# Fitting a helical minibinder to a DinB family protein

This site posed a problem of mixed chemistry. A binder had to cover a shallow helical face rich in alanine and glycine, meet a leucine and phenylalanine at its rim, and also suit a polar cluster of histidines, arginine and acidic residues. The target was a DinB family protein from a Rhodothermaceae bacterium, and the binder was a 73-residue minibinder.

Target sequence: MKQAFALFLIATVVALPASAQEHDNSAYLTAFSGDFDGASEKLHSLGEAIPEDLFDWRPAEGIRSVLEVLDHVSDANFGIAAALGHASDYGSNKSETKEAALERLMASQNHVRGLLETMGDADLGESIQLFGMQLNVYGALAIIGGHTHEHLGQMIAYARSNGVAPPWSGG

Starting binder sequence: NFEEQVQALEELMFETMEMYENGEITAEEAREALEQLRDILDELQEEHGAPSNNAAVQIFIFMLDFFEDLVQQ

Predicted complex (target, then binder):
């Protein structure tokens, strides 16, 4: 009985570990998805709070404007999803207005949200090629999570530099 | 074939960034080269009738913009 139980546990562990453990991602994906969603909601709401006449504002020549930063984030969301095998049908046309930039940003954020909802069974250790390097899905998620926060921080600074308080702030 | 030509542009992008990182070209030269690659992609899309939602286009634009960020810093 005890020896048979120990042999069963060893055989079960040996038979399953590689396959089952490669796809046990729930805690990581929960944390990443919550963090990505929070930063994405802030970025979109901040973009809504910035007046359209400031969308061409830039801190210096050669640095992205408000409009260009939002399109840049949208491109990254669509591009990382495409690199993971999930290209969007929405398209990659450059935005010319605040309304277009925010619509495209929301579409890109929803596209990543939708992709994340399907990843429970994914092998996050699966290899992908990006930037001329071999990465994996964990690496791709790290890039897009960091990228979203980088440009949220940038946009907060842009807004504050123009006297616009982020909507989630006290002013 | 559109995808093969996009792959050739990606190789040029990686070579540009290698030259920049090795100090063989300046940040300004790297930005100009990346901008030219963007223009060439636009021309290829028009020539092949490639839609803006093409996966290779989306990946290329993402990598190009990411490298532009690195050059700005």

All structures and outcomes here were computed, and none was verified by measurement.

The binder's third helix ran along the site, with Ile59 and Phe62 on the helical face, Met63, Phe66 and Phe67 against target Phe131, and Glu68 and Asp69 paired with target Arg64. Substitutions always refer to the binder, and each trial was made on the running best and compared with it.

## The Phe131 rim and its surroundings

In the first trial, the Met63Glu variant showed improved predicted binding. Methionine had rested against target Leu130 and Phe131. Glutamate preserved that packing and added a hydrogen bond to the Phe131 backbone, so its methylenes apparently served the greasy rim while its carboxylate found a polar partner. This design became the running best.

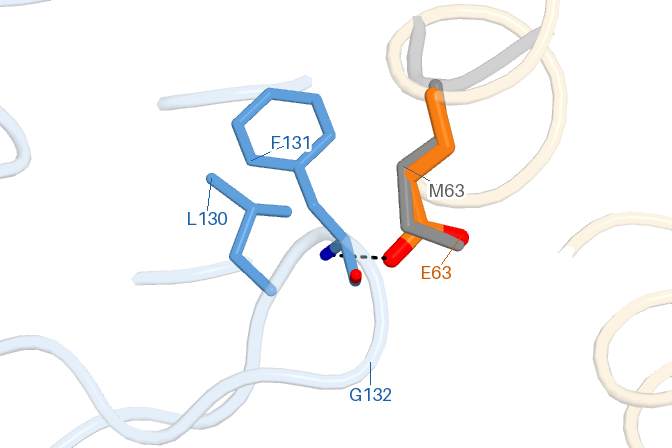
Met63Glu beside target Leu130, Phe131 and Gly132, with the old side chain in gray, the new one in orange and target residues in blue. Each close-up shows one of several predicted models, with close polar atoms joined by dashes; the text goes by what most predictions agree on, which may be fewer bonds.

For the Asp39Glu variant, predicted binding persisted essentially unchanged. Neither acid made a lasting contact with the target from this position on the second helix. A hydrogen bond from binder Gln73 to target Glu150 disappeared at no evident cost, and Asp39 stayed.

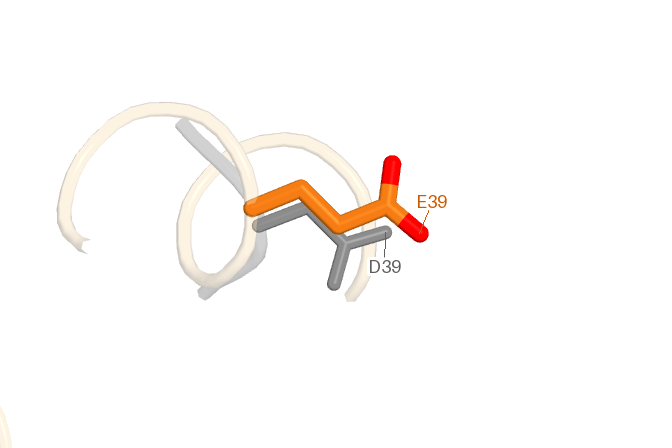
Asp39Glu, with no target residue near enough to be drawn.

What Ile59Val with Glu63Asp did to modelled binding was reduce it sharply. Valine still covered target Ala82 and Ala83, as isoleucine had. Aspartate, a methylene shorter than glutamate, kept contact with target Phe131 but lost both Leu130 and the backbone hydrogen bond. Insufficient reach at 63 was the likelier explanation, although the valine could have contributed.

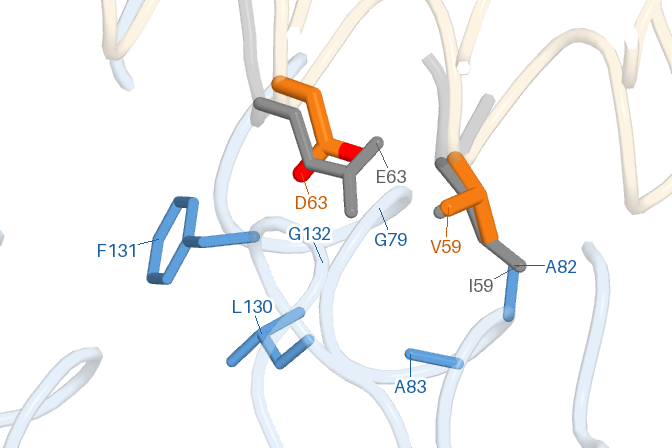
Ile59Val and Glu63Asp among target Ala82, Ala83, Leu130 and Phe131.

Introduced into the running best, Ala55Pro and Phe66Tyr produced no net change in predicted binding. Alanine had only grazed target Ala82 and Ala87, whereas proline settled against Ala87. Tyrosine leaned on target Phe131 just as phenylalanine had, with no new hydrogen bond from its hydroxyl. Neither was kept from this trial.

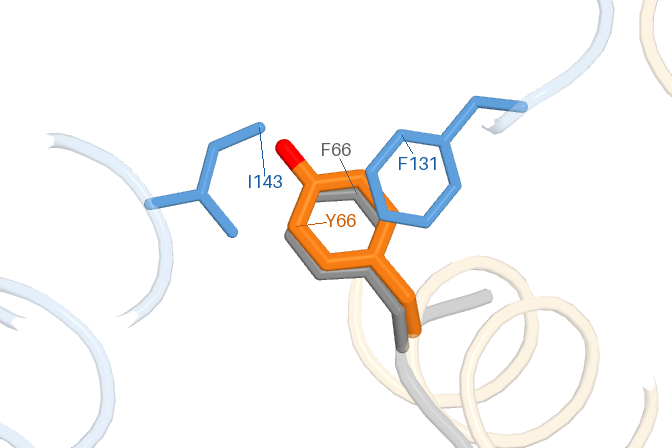
Phe66Tyr near target Phe131 and Ile143.

## The helical face and the polar cluster

The variant carrying Gln58Pro and Phe66Tyr showed reduced binding in the prediction. Proline touched target Phe78 and Ala82 but gave up glutamine's hydrogen bond to the backbone of target Ser88, and the Gln73 bond also went. Since Tyr66 again lay against Phe131 and had been tolerated alongside Pro55, suspicion fell on Pro58, which removed a polar anchor and may have strained the helix.

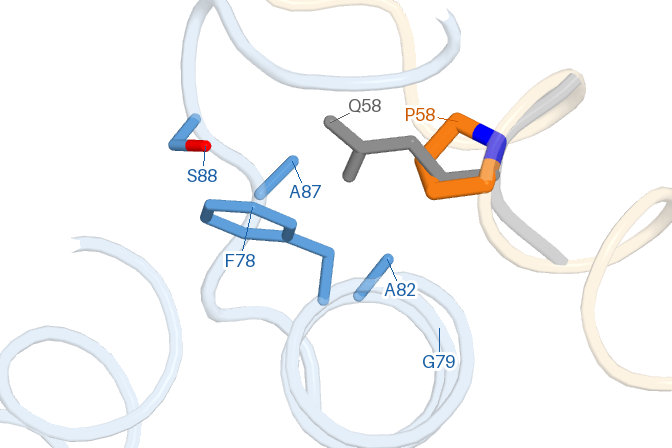
Gln58Pro near target Phe78, Ala82, Ala87 and Ser88.

For Phe14Tyr with Phe62Lys, predicted binding deteriorated severely, and the binder could no longer be placed reliably. Phe14, on the first helix, had covered target Phe131 and Gly132, while Phe62 had lain across target Ala76, Gly79, Ile80, Leu130 and Phe131. Burying a charge on that nonpolar surface was a plausible cause, but the two substitutions were not separated.

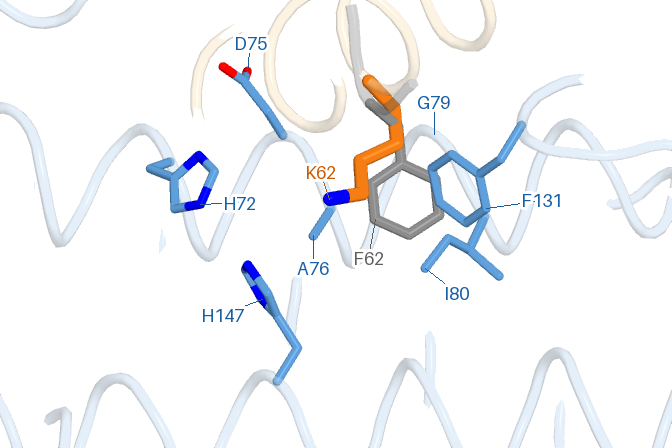
Phe62Lys facing target Asp75, Ala76, Gly79, Ile80 and Phe131.

The effect of Glu63Lys with Asp69Ser was a large reduction in computed binding. Lysine retained target Phe131 but lost Leu130 and the backbone bond. Serine still hydrogen-bonded to target His72 and reached Arg64, but could not reproduce aspartate's salt bridge with that arginine. Binder Arg38 also came close to the similarly charged target Lys94. Either substitution could have accounted for the loss.

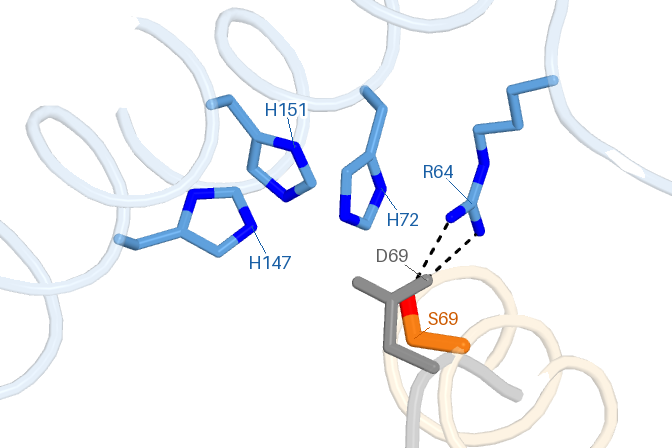
Asp69Ser among target Arg64, His72, His147 and His151.

Together, Ala55Leu and Glu63Ala produced a large loss in predicted binding. Leucine made firmer contact with target Ala82 than alanine had. Ala63, however, touched only target Phe131, without the backbone bond, and binder Phe67 came away from that ring. The same contacts had vanished with Asp63 and Lys63, strengthening the inference that glutamate's length and chemistry both mattered.

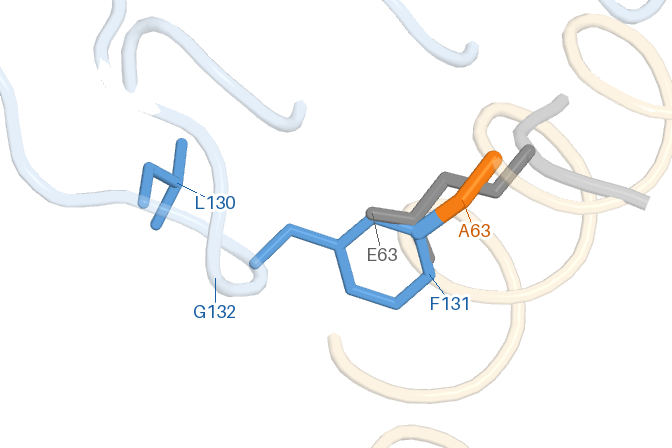
Glu63Ala beside target Leu130, Phe131 and Gly132.

## The start of the third helix and its neighbors

The Ala55Glu and Ile59Tyr variant showed greatly reduced modelled binding. Glu55 rested on target Ala87. Tyrosine left target Ala82, kept Ala83 and extended to Leu130, hydrogen-bonding to the backbone of target Gln129. Meanwhile binder Glu63 lost its own contact with Leu130, so the larger ring may have crowded a useful neighbor.

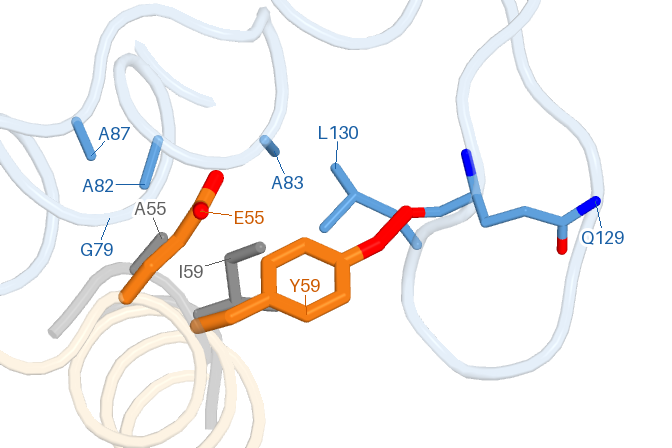
Ile59Tyr and Ala55Glu near target Ala82, Ala83, Ala87, Gln129 and Leu130.

For Phe14Val with Asn53Asp, binding probably deteriorated, according to the prediction. The small valine only skimmed target Phe131 and Gly132, which phenylalanine had covered. In the binder's loop, Asp53 stayed against target Asp89 but lost asparagine's hydrogen bond to its backbone, and put acid beside acid. Both changes looked unfavorable, and their shares remained unknown.

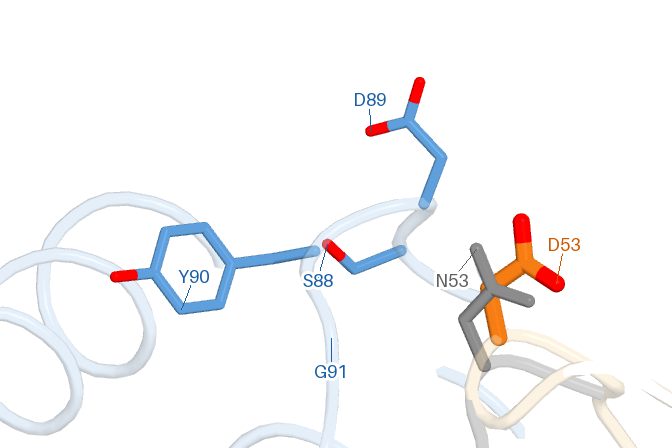
Asn53Asp alongside target Ser88, Asp89, Tyr90 and Gly91.

What Ile59Tyr with Ile61Leu did to predicted binding was weaken it greatly. Tyrosine again traded target Ala82 for Leu130, this time bonding to the backbones of both Gln129 and Leu130. Leu61 lost isoleucine's contact with target Asp75 and merely brushed Ser92. Tyr59 had now appeared in two heavy losses with different partners, suggesting that extra hydrogen bonds did not compensate for a poor fit.

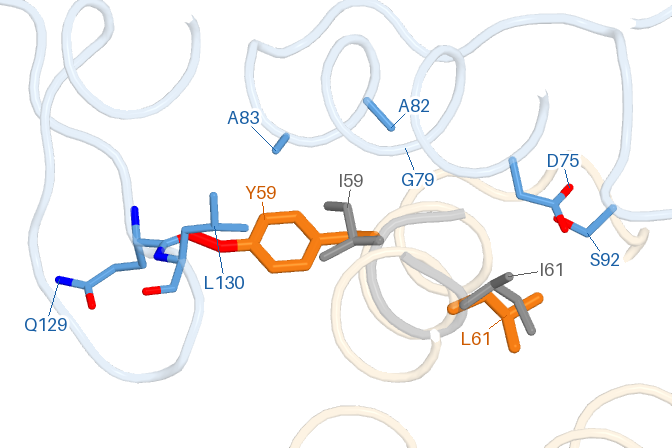
Ile59Tyr and Ile61Leu near target Asp75, Ala82, Ala83, Ser92, Gln129 and Leu130.

## The central patch and the histidines

Introduced together, Phe62Tyr and Glu63Leu produced a severe loss in predicted binding, leaving no trustworthy arrangement of the complex. Tyrosine added a hydroxyl to the ring that had covered target Ala76, Gly79 and Ile80, and leucine could not make glutamate's bond to the target Phe131 backbone. These were chemical suspicions only, as the new contacts could not be read.

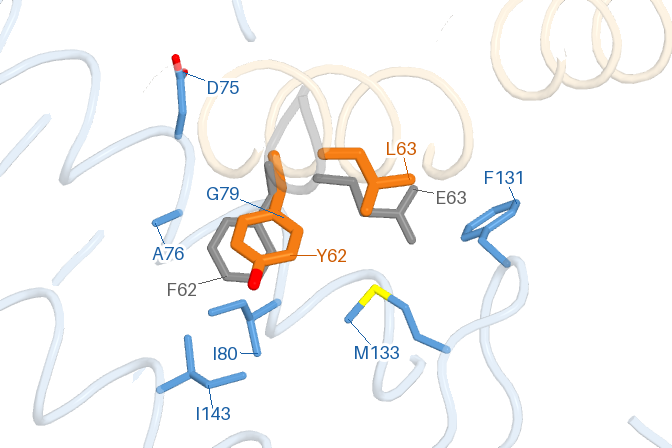
Phe62Tyr and Glu63Leu near target Ala76, Gly79, Ile80, Phe131 and Ile143.

The Asp42Glu and Asp65Gly variant showed improved computed binding. Glu42 just reached target Lys94, where aspartate had made no stable contact. Asp65 had hydrogen-bonded to target His72 but sat near the negative charge of target Asp75. Glycine removed both interactions, and its backbone bonded to target Arg64. Binder Asp69 also settled against His72 and gained a bond to target His147. Relieved repulsion and a better-seated Asp69 seemed the likeliest reasons, though neither substitution was tested alone. Both entered the running best.

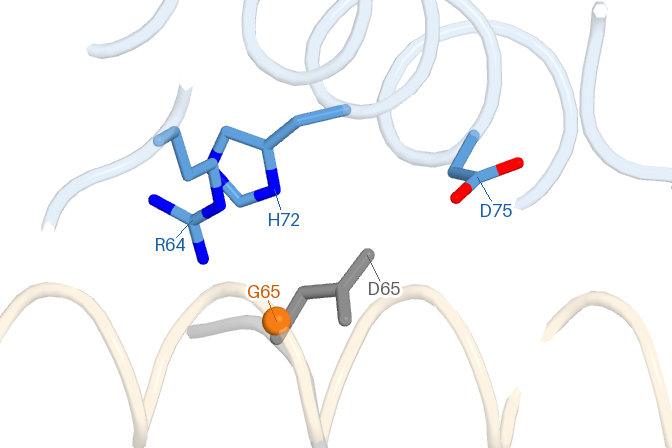
Asp65Gly beside target Arg64, His72 and Asp75.

For Phe62His with Asp69Phe, predicted binding deteriorated drastically, and the binder's position became uncertain. Histidine brought a polar ring to the nonpolar patch under Phe62. Phenylalanine at 69 removed the carboxylate that had paired with target Arg64 and bonded to His72, His147 and His151. In effect, each surface was offered the chemistry suited to the other.

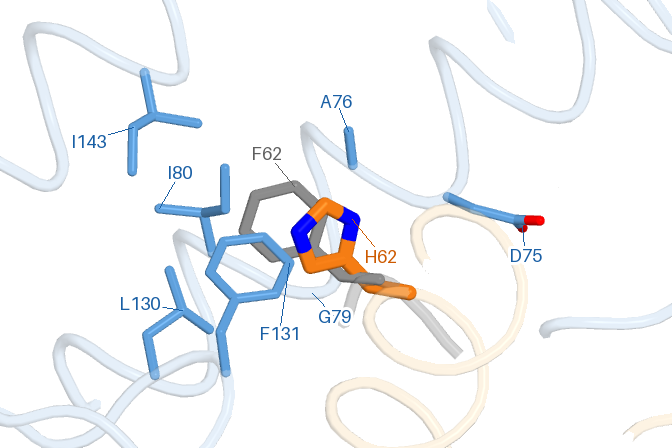
Phe62His facing target Ala76, Gly79, Ile80, Leu130 and Phe131.

What Phe66Met with Gln73His did to modelled binding was essentially nothing. Methionine kept phenylalanine's contacts with target Phe131 and His147 while losing Ile143. The terminal His73 gave up glutamine's bond to target Glu150 and only lightly touched that residue and target Ile63. Both positions seemed permissive, and the running best stood.

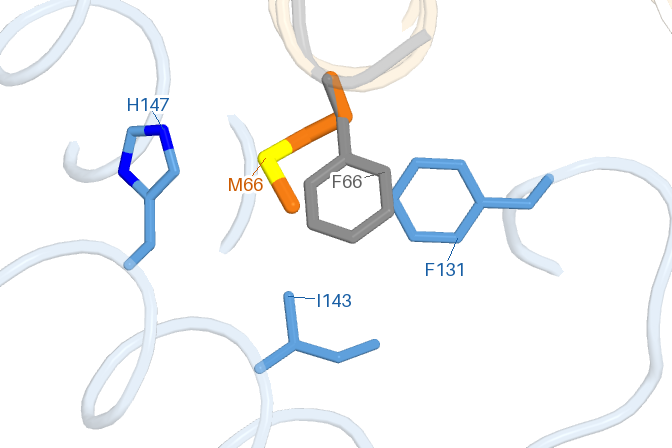
Phe66Met near target Phe131, Ile143 and His147.

Introduced into the running best, Ala55Pro and Phe62Ala produced a gain in predicted binding. Proline again sat on target Ala87. Alanine kept only target Gly79 from phenylalanine's broad footprint, while binder Ser52 and Ile61 gained contact with target Asn93. The contacts did not fully explain the gain, but a small side chain may have let the helix seat differently. Pro55 had been neutral in a different pairing, which hinted at Ala62 without isolating it. Both were carried forward.

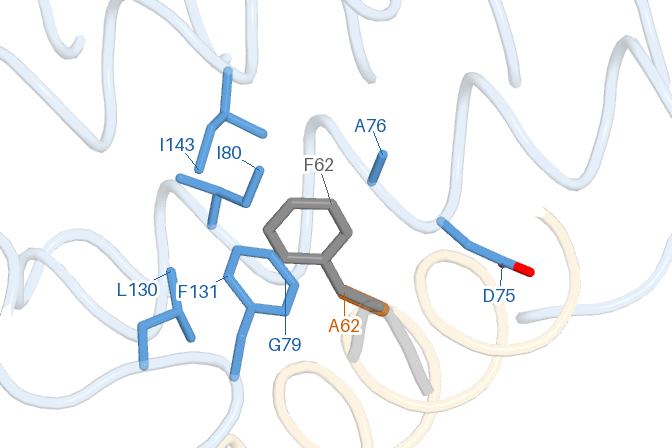
Phe62Ala facing target Ala76, Gly79, Ile80, Leu130 and Phe131.

The Phe66Arg variant showed unchanged predicted binding. Arginine maintained the contact with target Phe131 and added Ile143, presumably through its aliphatic stem. Like tyrosine and methionine before it, it suggested that this position accepted various long or bulky side chains. Phe66 was retained.

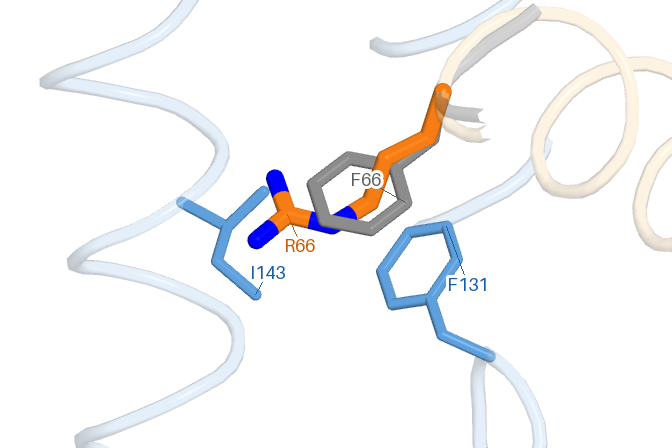
Phe66Arg beside target Phe131 and Ile143.

## The assembled interface

The best design overall carried Asp42Glu, Ala55Pro, Phe62Ala, Met63Glu and Asp65Gly. It was predicted to bind far better than the start, with a confidently modelled interface.

Final binder sequence: NFEEQVQALEELMFETMEMYENGEITAEEAREALEQLRDILEELQEEHGAPSNNPAVQIFIAELGFFEDLVQQ

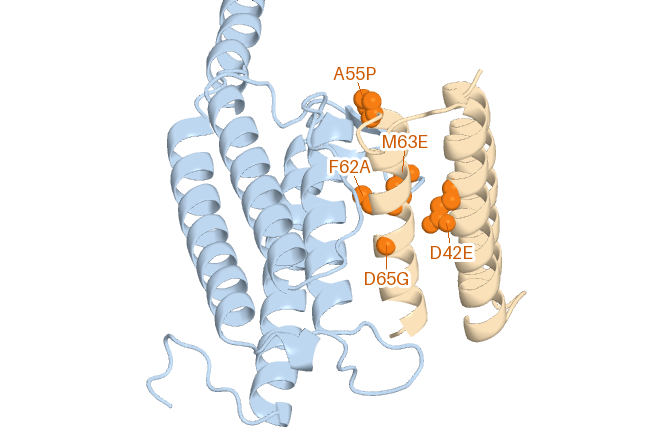
The final complex, with the target in pale blue, the binder in pale orange and side chains differing from the start as orange spheres.

At the rim, the predictions favored glutamate at binder position 63, long enough to lie on target Leu130 and bond to the Phe131 backbone. This was the only gain traced to a single substitution, and every variant replacing it fared much worse, albeit with a second change. Binder Phe14 and Phe67 also covered target Phe131, while position 66 was flexible.

On the helical face, they favored compact nonpolar residues: Pro55, Ile59 and Ala62, with Ile61 alongside. Gln58 and Asn53 supplied hydrogen bonds to the backbone of the target's Ser88–Asp89 loop. At the polar cluster, they favored Asp69 engaging target Arg64 and the histidines, Glu68 sharing that arginine, and glycine at 65.

The choices to avoid, all inferred from paired substitutions, were tyrosine at 59, large polar or charged residues at 62, proline at 58, a small side chain at 14, loss of the carboxylate at 69, and acids placed against target Asp75 or Asp89.